# Fitting a minibinder to a helical protein surface

The target, a DUF6378 domain-containing protein, posed a problem of shape and charge. Its site mixed bulky hydrophobic side chains with alanines and a glycine, alongside positively charged lysines and arginines. An 85-residue minibinder had to fit this uneven surface.

Target sequence: MNILEQANDIVNKRSEEKERQYGPFSEGMRRAAQIASGMTGKDFCAEDMYAALVALKLSRHSYNYKEDNLLDACAYIGALDNYEKEKRDESNKG

Starting binder: NIDERIEAILKILLRLLRNGFSLPFVAPILLVILEDMSLEELKKILEKFRRIFSEKGKDPDFSKIPEEDWEEIEEVIEDKIREKE

Predicted complex (target, then binder):
């Protein structure tokens, strides 16, 4: 199974179970942005949190090749895309 | 007063991990905080983190944090230093 198929499984199949137990990962990123904003006095959003994680994994990959970094970067990109789609649909949720 | 601010930042992040928040939740908070630090400030936060890490066994609140989470936080700070050097 290639890395893109693995990332899709993580983002869209296995994360659904965790979301039912713990809430959506995007809610976690929204809360992380609120905490970071409070600690820094800046205005961070959830997208900034996702971007920071993607950048971290790519930076590590450039320094030390490991498949897990590329897999994680792909998964965070996929999760970010899902979140942005949810935002476009937010008029239906409130 | 930078030393007090750095220590407060580290304590908040470690308490989040101790309370069961996952590292993917904590790491992006740390990353955006580090982005605005100077190289000197980054070296100071790394030094204070390493001291806390070396003494983690003395605080029962920190004993529940997995070793790999401590190592990941250290690596995040080291990555940022490498970017600015």
């Amino acid at each position: 199974m290639n890395i893109l198929e693995q990332a899709n499984d993580i983002v869209n199949k296995r994360s659904e179970e965790k979301e039912r137990q713990y809430g959506p990962f995007s809610e976690g990123m929204r809360r992380a942005a609120q905490i970071a904003s409070g600690m820094t006095g800046k205005d961070f959003c959830a997208e900034d949190m996702y971007a920071a994680l993607v950048a971290l994994k790519l930076s590590r990959h450039s320094y030390n090749y490991k498949e897990d970094n590329l897999l994680d970067a792909c998964a965070y990109i996929g999760a970010l895309d899902n979140y942005e789609k949810e935002k476009r649909d937010e008029s239906n949720k409130g | 007063n930078i030393d007090e601010r750095i220590e407060a930042i580290l304590k908040i992040l470690l308490r989040l991990l101790r309370n069961g928040f996952s590292l993917p939740f904590v790491a992006p908070i740390l990353l955006v905080i580090l982005e605005d630090m100077s190289l000197e400030e980054l070296k100071k936060i790394l030094e204070k983190f390493r001291r806390i890490f070396s003494e983690k066994g003395k605080d029962p609140d920190f004993s529940k944090i997995p070793e790999e989470d401590w190592e990941e936080i250290e690596e995040v700070i080291e990555d940022k230093i490498r970017e600015k050097e």

All structures and binding outcomes here were computed rather than measured. Each mutant was made from, and compared with, the best design so far, called the parent.

## Helix 2 and the surrounding contacts

The first edit, P24L, replaced a proline in binder helix 2 that rested against target Phe25. The mutant's predicted grip neither tightened nor loosened appreciably, and the parent stayed. Leu24 still met target Phe25, and binder Leu13 reached target Met39. Either nonpolar side chain apparently served at position 24.

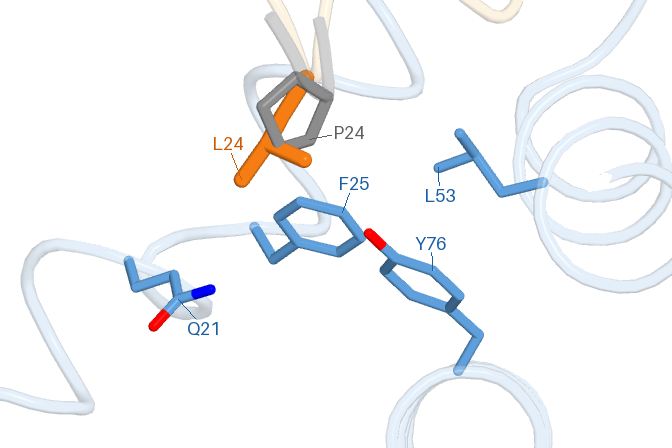
P24L near target Gln21, Phe25, Leu53 and Tyr76, with the old side chain gray, the new orange and target residues blue. Only one of the repeated predictions is pictured each time, with dashes for its possible hydrogen bonds; only those that persist from model to model count as bonds in the text.

E72R reversed the charge of a helix 4 glutamate that formed a salt bridge with target Arg60. Scoring it suggested far poorer binding, so it was dropped. The model could not place the mutant reliably, plausibly because an attraction had become a repulsion between arginines.

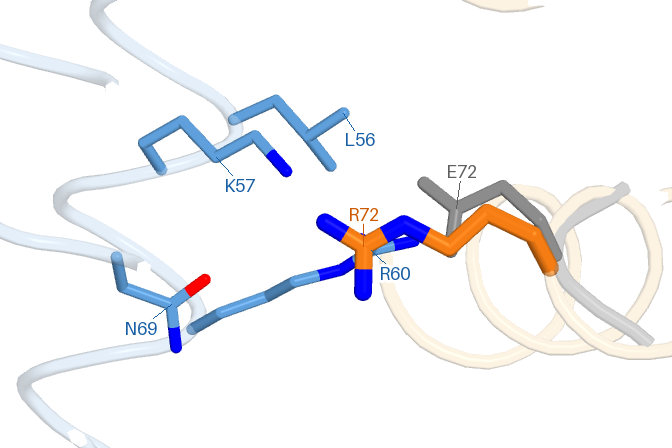
E72R laid onto the parent's pose, near target Leu56, Lys57 and Arg60.

I33Y changed a helix 2 isoleucine lying against target Met39. Introducing it brought a decline in predicted binding, and the parent remained. Tyr33 only grazed target Thr40, and binder Pro28 lost target Met29, although binder Leu13 picked up Met39. The larger, more polar ring probably fitted poorly where isoleucine had sat.

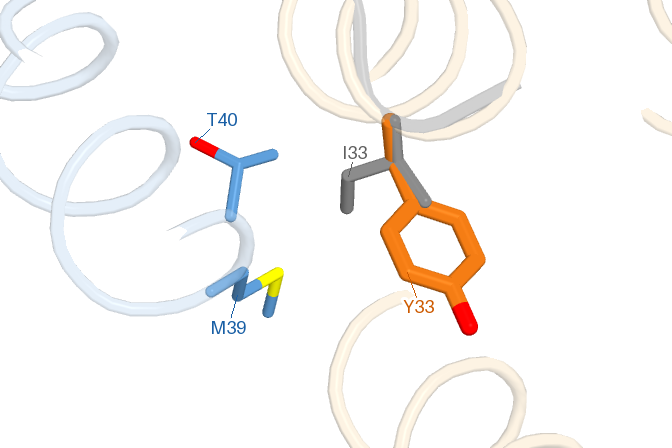
I33Y beside target Met39 and Thr40.

F21L altered a binder loop residue with no consistent target contact. The modelled grip tightened, and this mutant became the parent. Leu21 merely brushed target Ile35, but binder Phe25 shifted from target Arg31, Ala32 and Ile35 toward target Phe25 and Met29. The benefit may have been indirect, with a smaller loop residue letting the nearby ring settle differently.

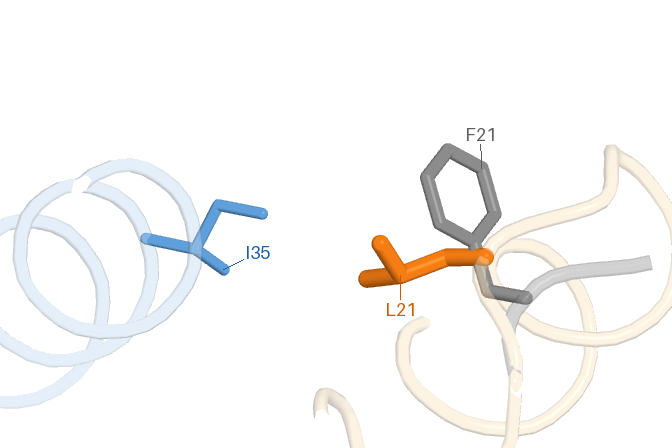
F21L beside target Ile35.

## The hydrophobic face and the helices around it

The next mutant combined F25W, P28N, L31M and V32S in helix 2. Binder Phe25 had touched target Phe25, Gly28 and Met29, while the other three covered target Phe44, Met49, Ala52, Leu53 and Leu56. Scoring the set suggested much poorer binding, and it was discarded. No reliable bound arrangement emerged. Burying polar asparagine and serine without hydrogen-bond partners could have been costly, but no single edit could be blamed.

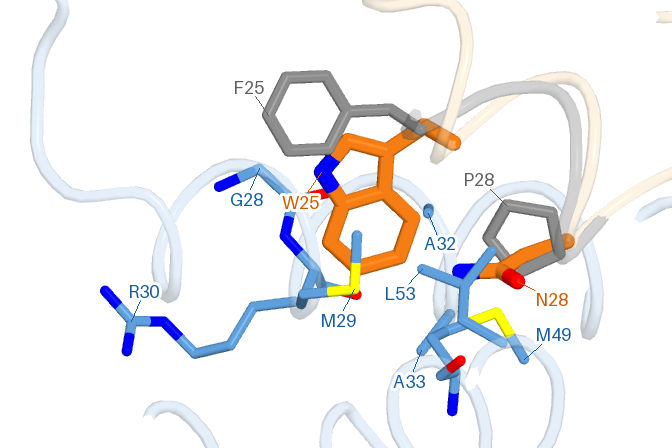
F25W and P28N laid onto the parent's pose, near target Gly28, Met29, Met49 and Leu53.

I29A shortened a helix 2 side chain spanning target Ala32, Ile35 and Ala36. It produced a steep decline in predicted binding and was not kept. Ala29 reached only Ala32. Binder Pro24 also lost target Phe25, though binder Pro28 gained target Met29. The target's small alanines probably left a hollow that needed a larger side chain to fill it.

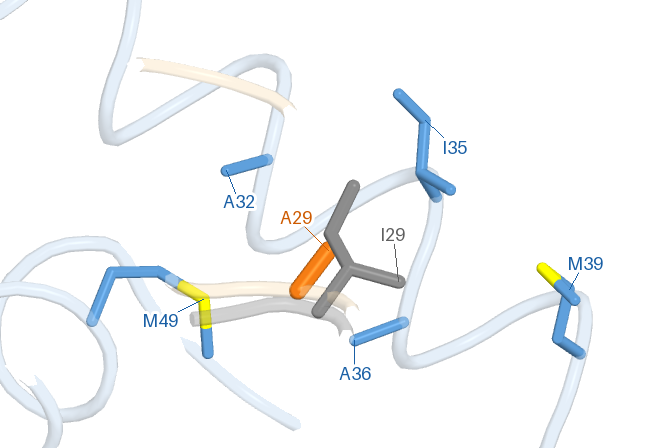
I29A facing target Ala32, Ile35 and Ala36.

F25P removed the binder ring that lay on target Phe25, Gly28 and Met29. The predicted grip loosened greatly, leaving the parent in place. Pro25 kept target Gly28 and Met29 but not target Phe25. With its neighbors unchanged, the compact proline apparently could not make up for the lost aromatic surface.

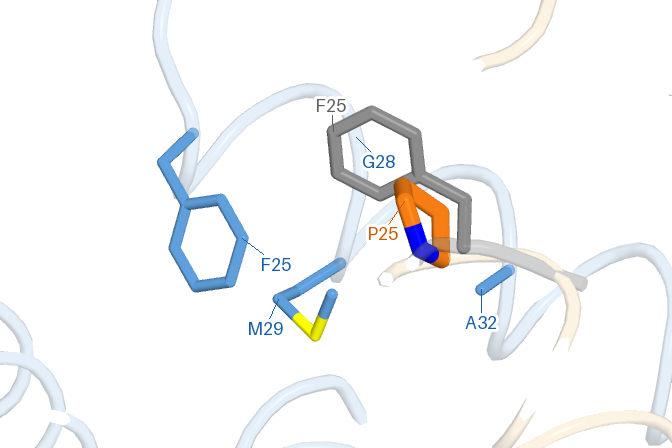
F25P near target Phe25, Gly28, Met29 and Ala32.

I52L changed a helix 3 residue that made no lasting contact with the target. Scoring it suggested essentially unchanged binding, and the parent stood. Leu52 likewise stayed clear of the target, so this conservative swap presumably had little to disturb.

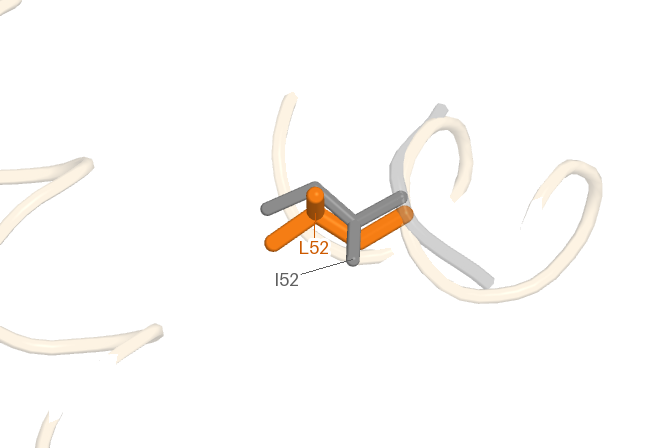
I52L, with no target residue close enough to draw.

L16A trimmed a helix 1 leucine that leaned on target Ile35. With it came a large decline in computed binding, so Leu16 was retained. Ala16 had no stable target contact. Leucine probably helped shield Ile35 from water, and may also have supported the binder's own fold.

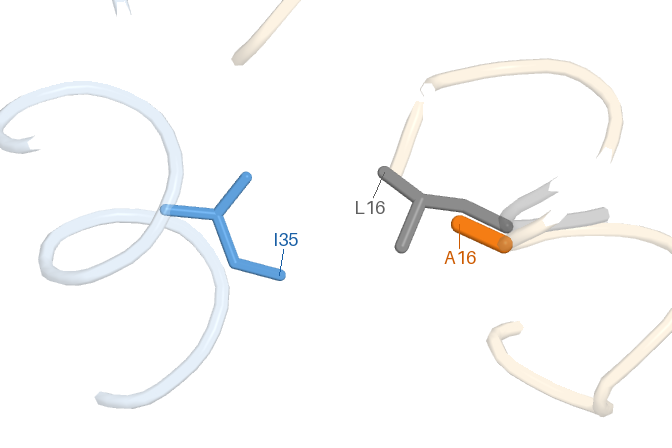
L16A beside target Ile35.

## Helix 2 and its charged flanks

F25G, A27L, I29L and D36Q came together in helix 2. Binder Phe25 had covered target Phe25, Gly28 and Met29, and Ala27 had skimmed target Leu53. Binder Ile29 had spanned target Ala32, Ile35 and Ala36, while Asp36 paired with target Lys42. The modelled grip loosened sharply, and the mutant was set aside.

Leu27 settled against Leu53, but Gly25 made only glancing contacts, Leu29 lost Ala32, and Gln36 gave up the salt bridge. New contacts, including a backbone hydrogen bond from binder Gly20 to target Arg31, seemingly could not offset the combined losses.

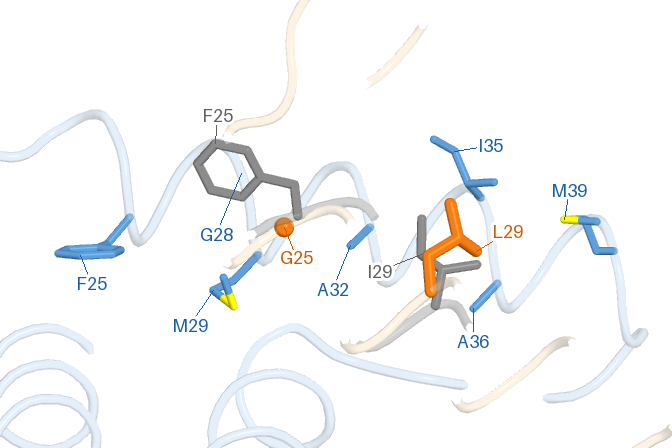
I29L and F25G near target Phe25, Gly28, Met29, Ala32, Ile35 and Ala36.

Another mutant carried L13K, I29T, I33L and E75L. Binder Leu13, in helix 1, and Ile33 had touched target Met39. Ile29 had covered the patch around target Ala32, and Glu75, in helix 4, had paired with target Arg60. Introducing these edits caused a marked decline in predicted binding, and none was kept.

Lys13 left Met39, Thr29 lost Ala32, and Leu75 touched Arg60 without balancing its charge. Leu33 kept Met39, which binder Arg5 also reached, but binder Leu16 lost target Ile35. Poorer hydrophobic coverage was a plausible cause, though the edits were not separated.

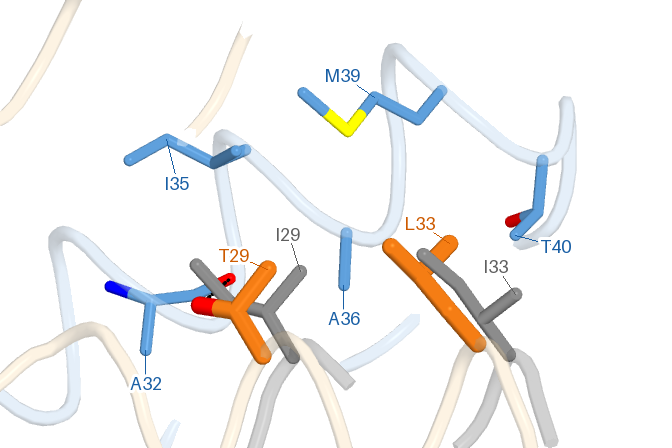
I29T and I33L near target Ala32, Ile35, Ala36 and Met39.

Next came F25P, A27V, P28A and E83I. Binder Phe25 had met target Phe25, Gly28 and Met29, Ala27 had grazed target Leu53, and Pro28 had sat on target Met49 and Leu53. Glu83, in binder helix 4, had hydrogen-bonded to target Ser59 and Tyr63. Scoring the combination suggested better binding, and it became the parent.

Pro25 held Gly28 and Met29, Val27 pressed against Leu53, and Ala28 kept proline's partners, while Ile83 only brushed Ser59 and Tyr63. Binder Leu21, Pro24 and Leu31 gained target Gly28, Tyr76 and Leu53, respectively. Since F25P alone had fared badly, context mattered. Proline suits a helix's first turn but can strain later turns, so removing Pro28 may have helped reseat helix 2, although no mutant isolated that edit.

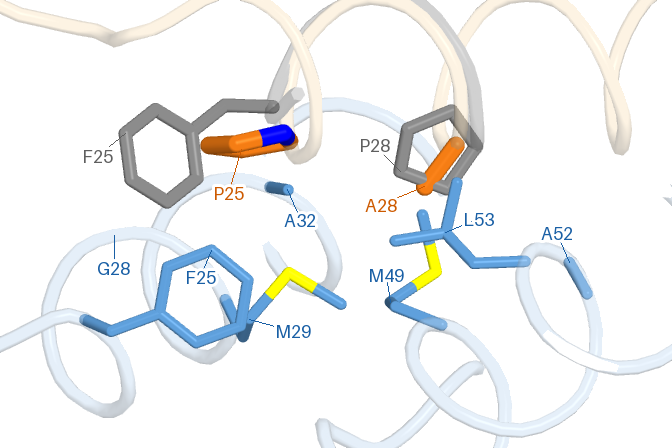
F25P and P28A near target Gly28, Met29, Met49 and Leu53.

V27A, A28P, D36N and V76A were then combined. Binder Val27 and Ala28 had shared target Leu53, with Ala28 also on target Met49. Asp36 had paired with target Lys42, and Val76, in helix 4, had lightly touched target Leu56 and Arg60. The predicted grip loosened drastically, and the parent stayed. No dependable pose was found. Restoring Ala27 and Pro28 beside Pro25 recreated the local sequence of the lone F25P mutant, a likely liability, though the other edits could have contributed.

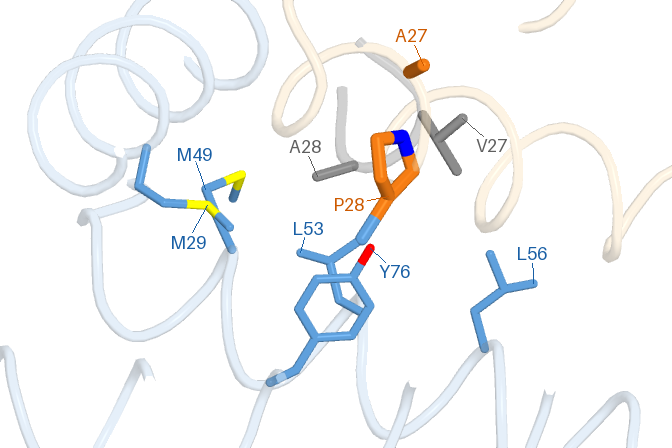
A28P and V27A near target Met29, Met49 and Leu53.

L31V, D36G, K58S and E75R followed. Binder Leu31 had covered target Ala52, Leu53 and Leu56, while Asp36 and Glu75 paired with target Lys42 and Arg60, respectively. Lys58, in helix 3, had no regular target partner. Scoring this mutant suggested roughly unchanged binding, and it was not adopted.

Val31 kept only Ala52, Gly36 and Ser58 made no lasting contact, and Arg75 placed a positive charge beside Arg60. Binder Pro25 gained target Phe25, but the contacts did not readily explain such tolerance.

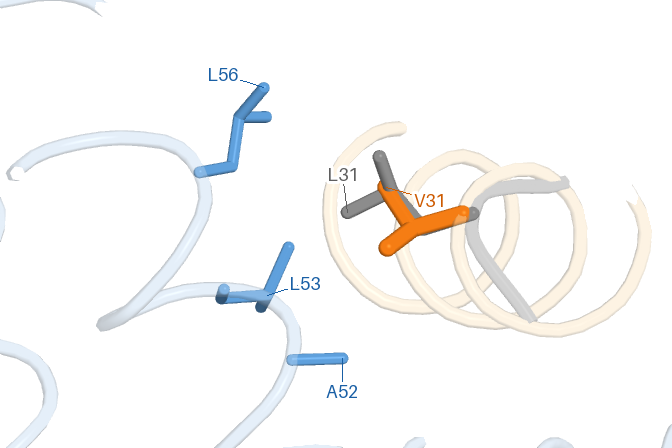
L31V in the combined mutant, near target Ala52, Leu53 and Leu56.

## Individual side chains on helix 2

L31V was also tried alone, shortening the leucine on target Ala52, Leu53 and Leu56. Introducing it gave no clear shift in predicted binding, so the parent remained. Val31 again touched only Ala52, implying that leucine's extra reach contributed little.

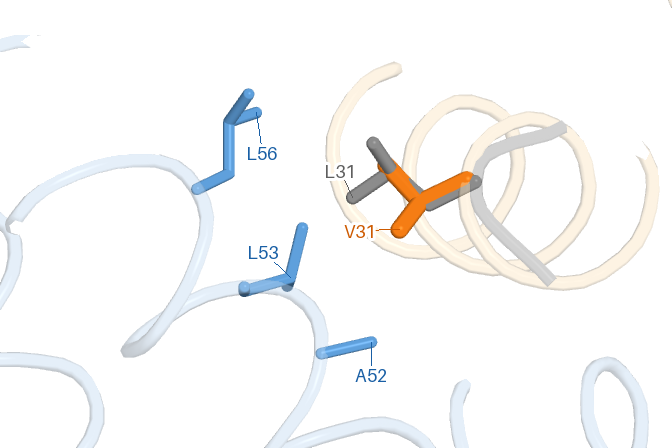
L31V near target Ala52, Leu53 and Leu56.

P25M replaced the binder proline seated on target Gly28 and Met29. The computed grip loosened, and Pro25 stayed. Met25 kept both partners, but binder Leu21, Ser22 and Pro24 lost target Gly28, Tyr22 and Phe25, respectively. In this parent, proline's rigidity may have held the neighboring loop and helix start in position.

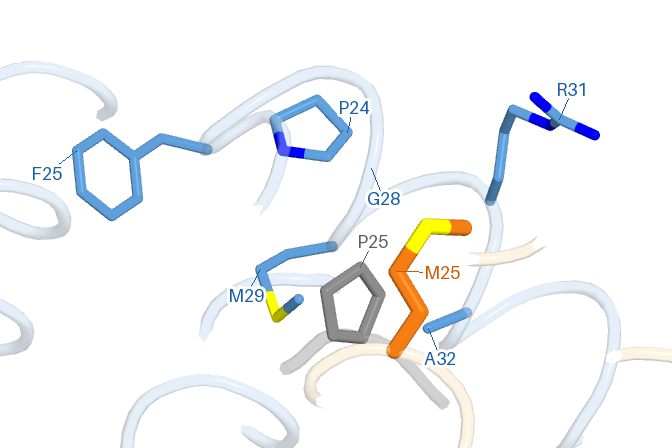
P25M near target Phe25, Gly28, Met29 and Arg31.

## The whole interface

The best design carried F21L, F25P, A27V, P28A and E83I. It was predicted to bind far better than the starting design, with a confidently modelled interface.

Final binder: NIDERIEAILKILLRLLRNGLSLPPVVAILLVILEDMSLEELKKILEKFRRIFSEKGKDPDFSKIPEEDWEEIEEVIEDKIRIKE

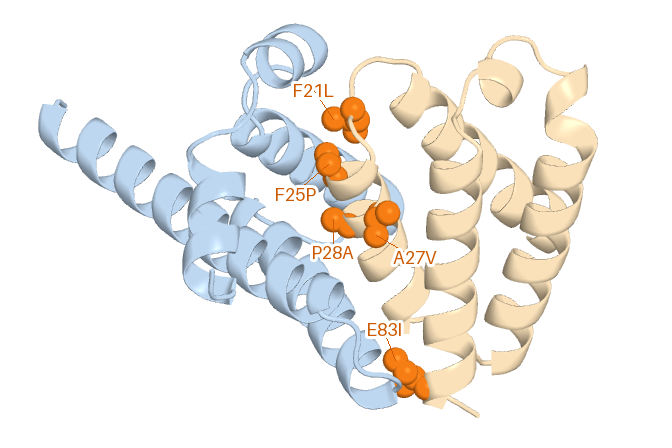
The final complex, with the target pale blue, the binder pale orange and side chains that differ from the start as orange spheres.

The predictions favored a nonpolar helix 2 face with bulk in particular places. Binder Ile29 and, from helix 1, Leu16 supplied large aliphatic side chains around target Ile35, and neither tolerated alanine. Compact Val27, Ala28 and Val32 covered target Phe44, Met49 and Leu53. Leucine was preferred to phenylalanine at loop position 21. Pro25 suited target Gly28 and Met29, but was favored only alongside Val27, Ala28 and Ile83.

Acidic binder residues faced target Arg60 and Lys42. Among them, the predictions most clearly favored keeping Glu72, whereas Asp36 and Glu75 were replaceable in one combination. Binder positions 24, 31 and 52 accepted the nonpolar swaps tried. The changes to avoid were a positive charge at 72, tyrosine at 33, Pro25 together with Ala27 and Pro28, and, less certainly, polar side chains on the hydrophobic face.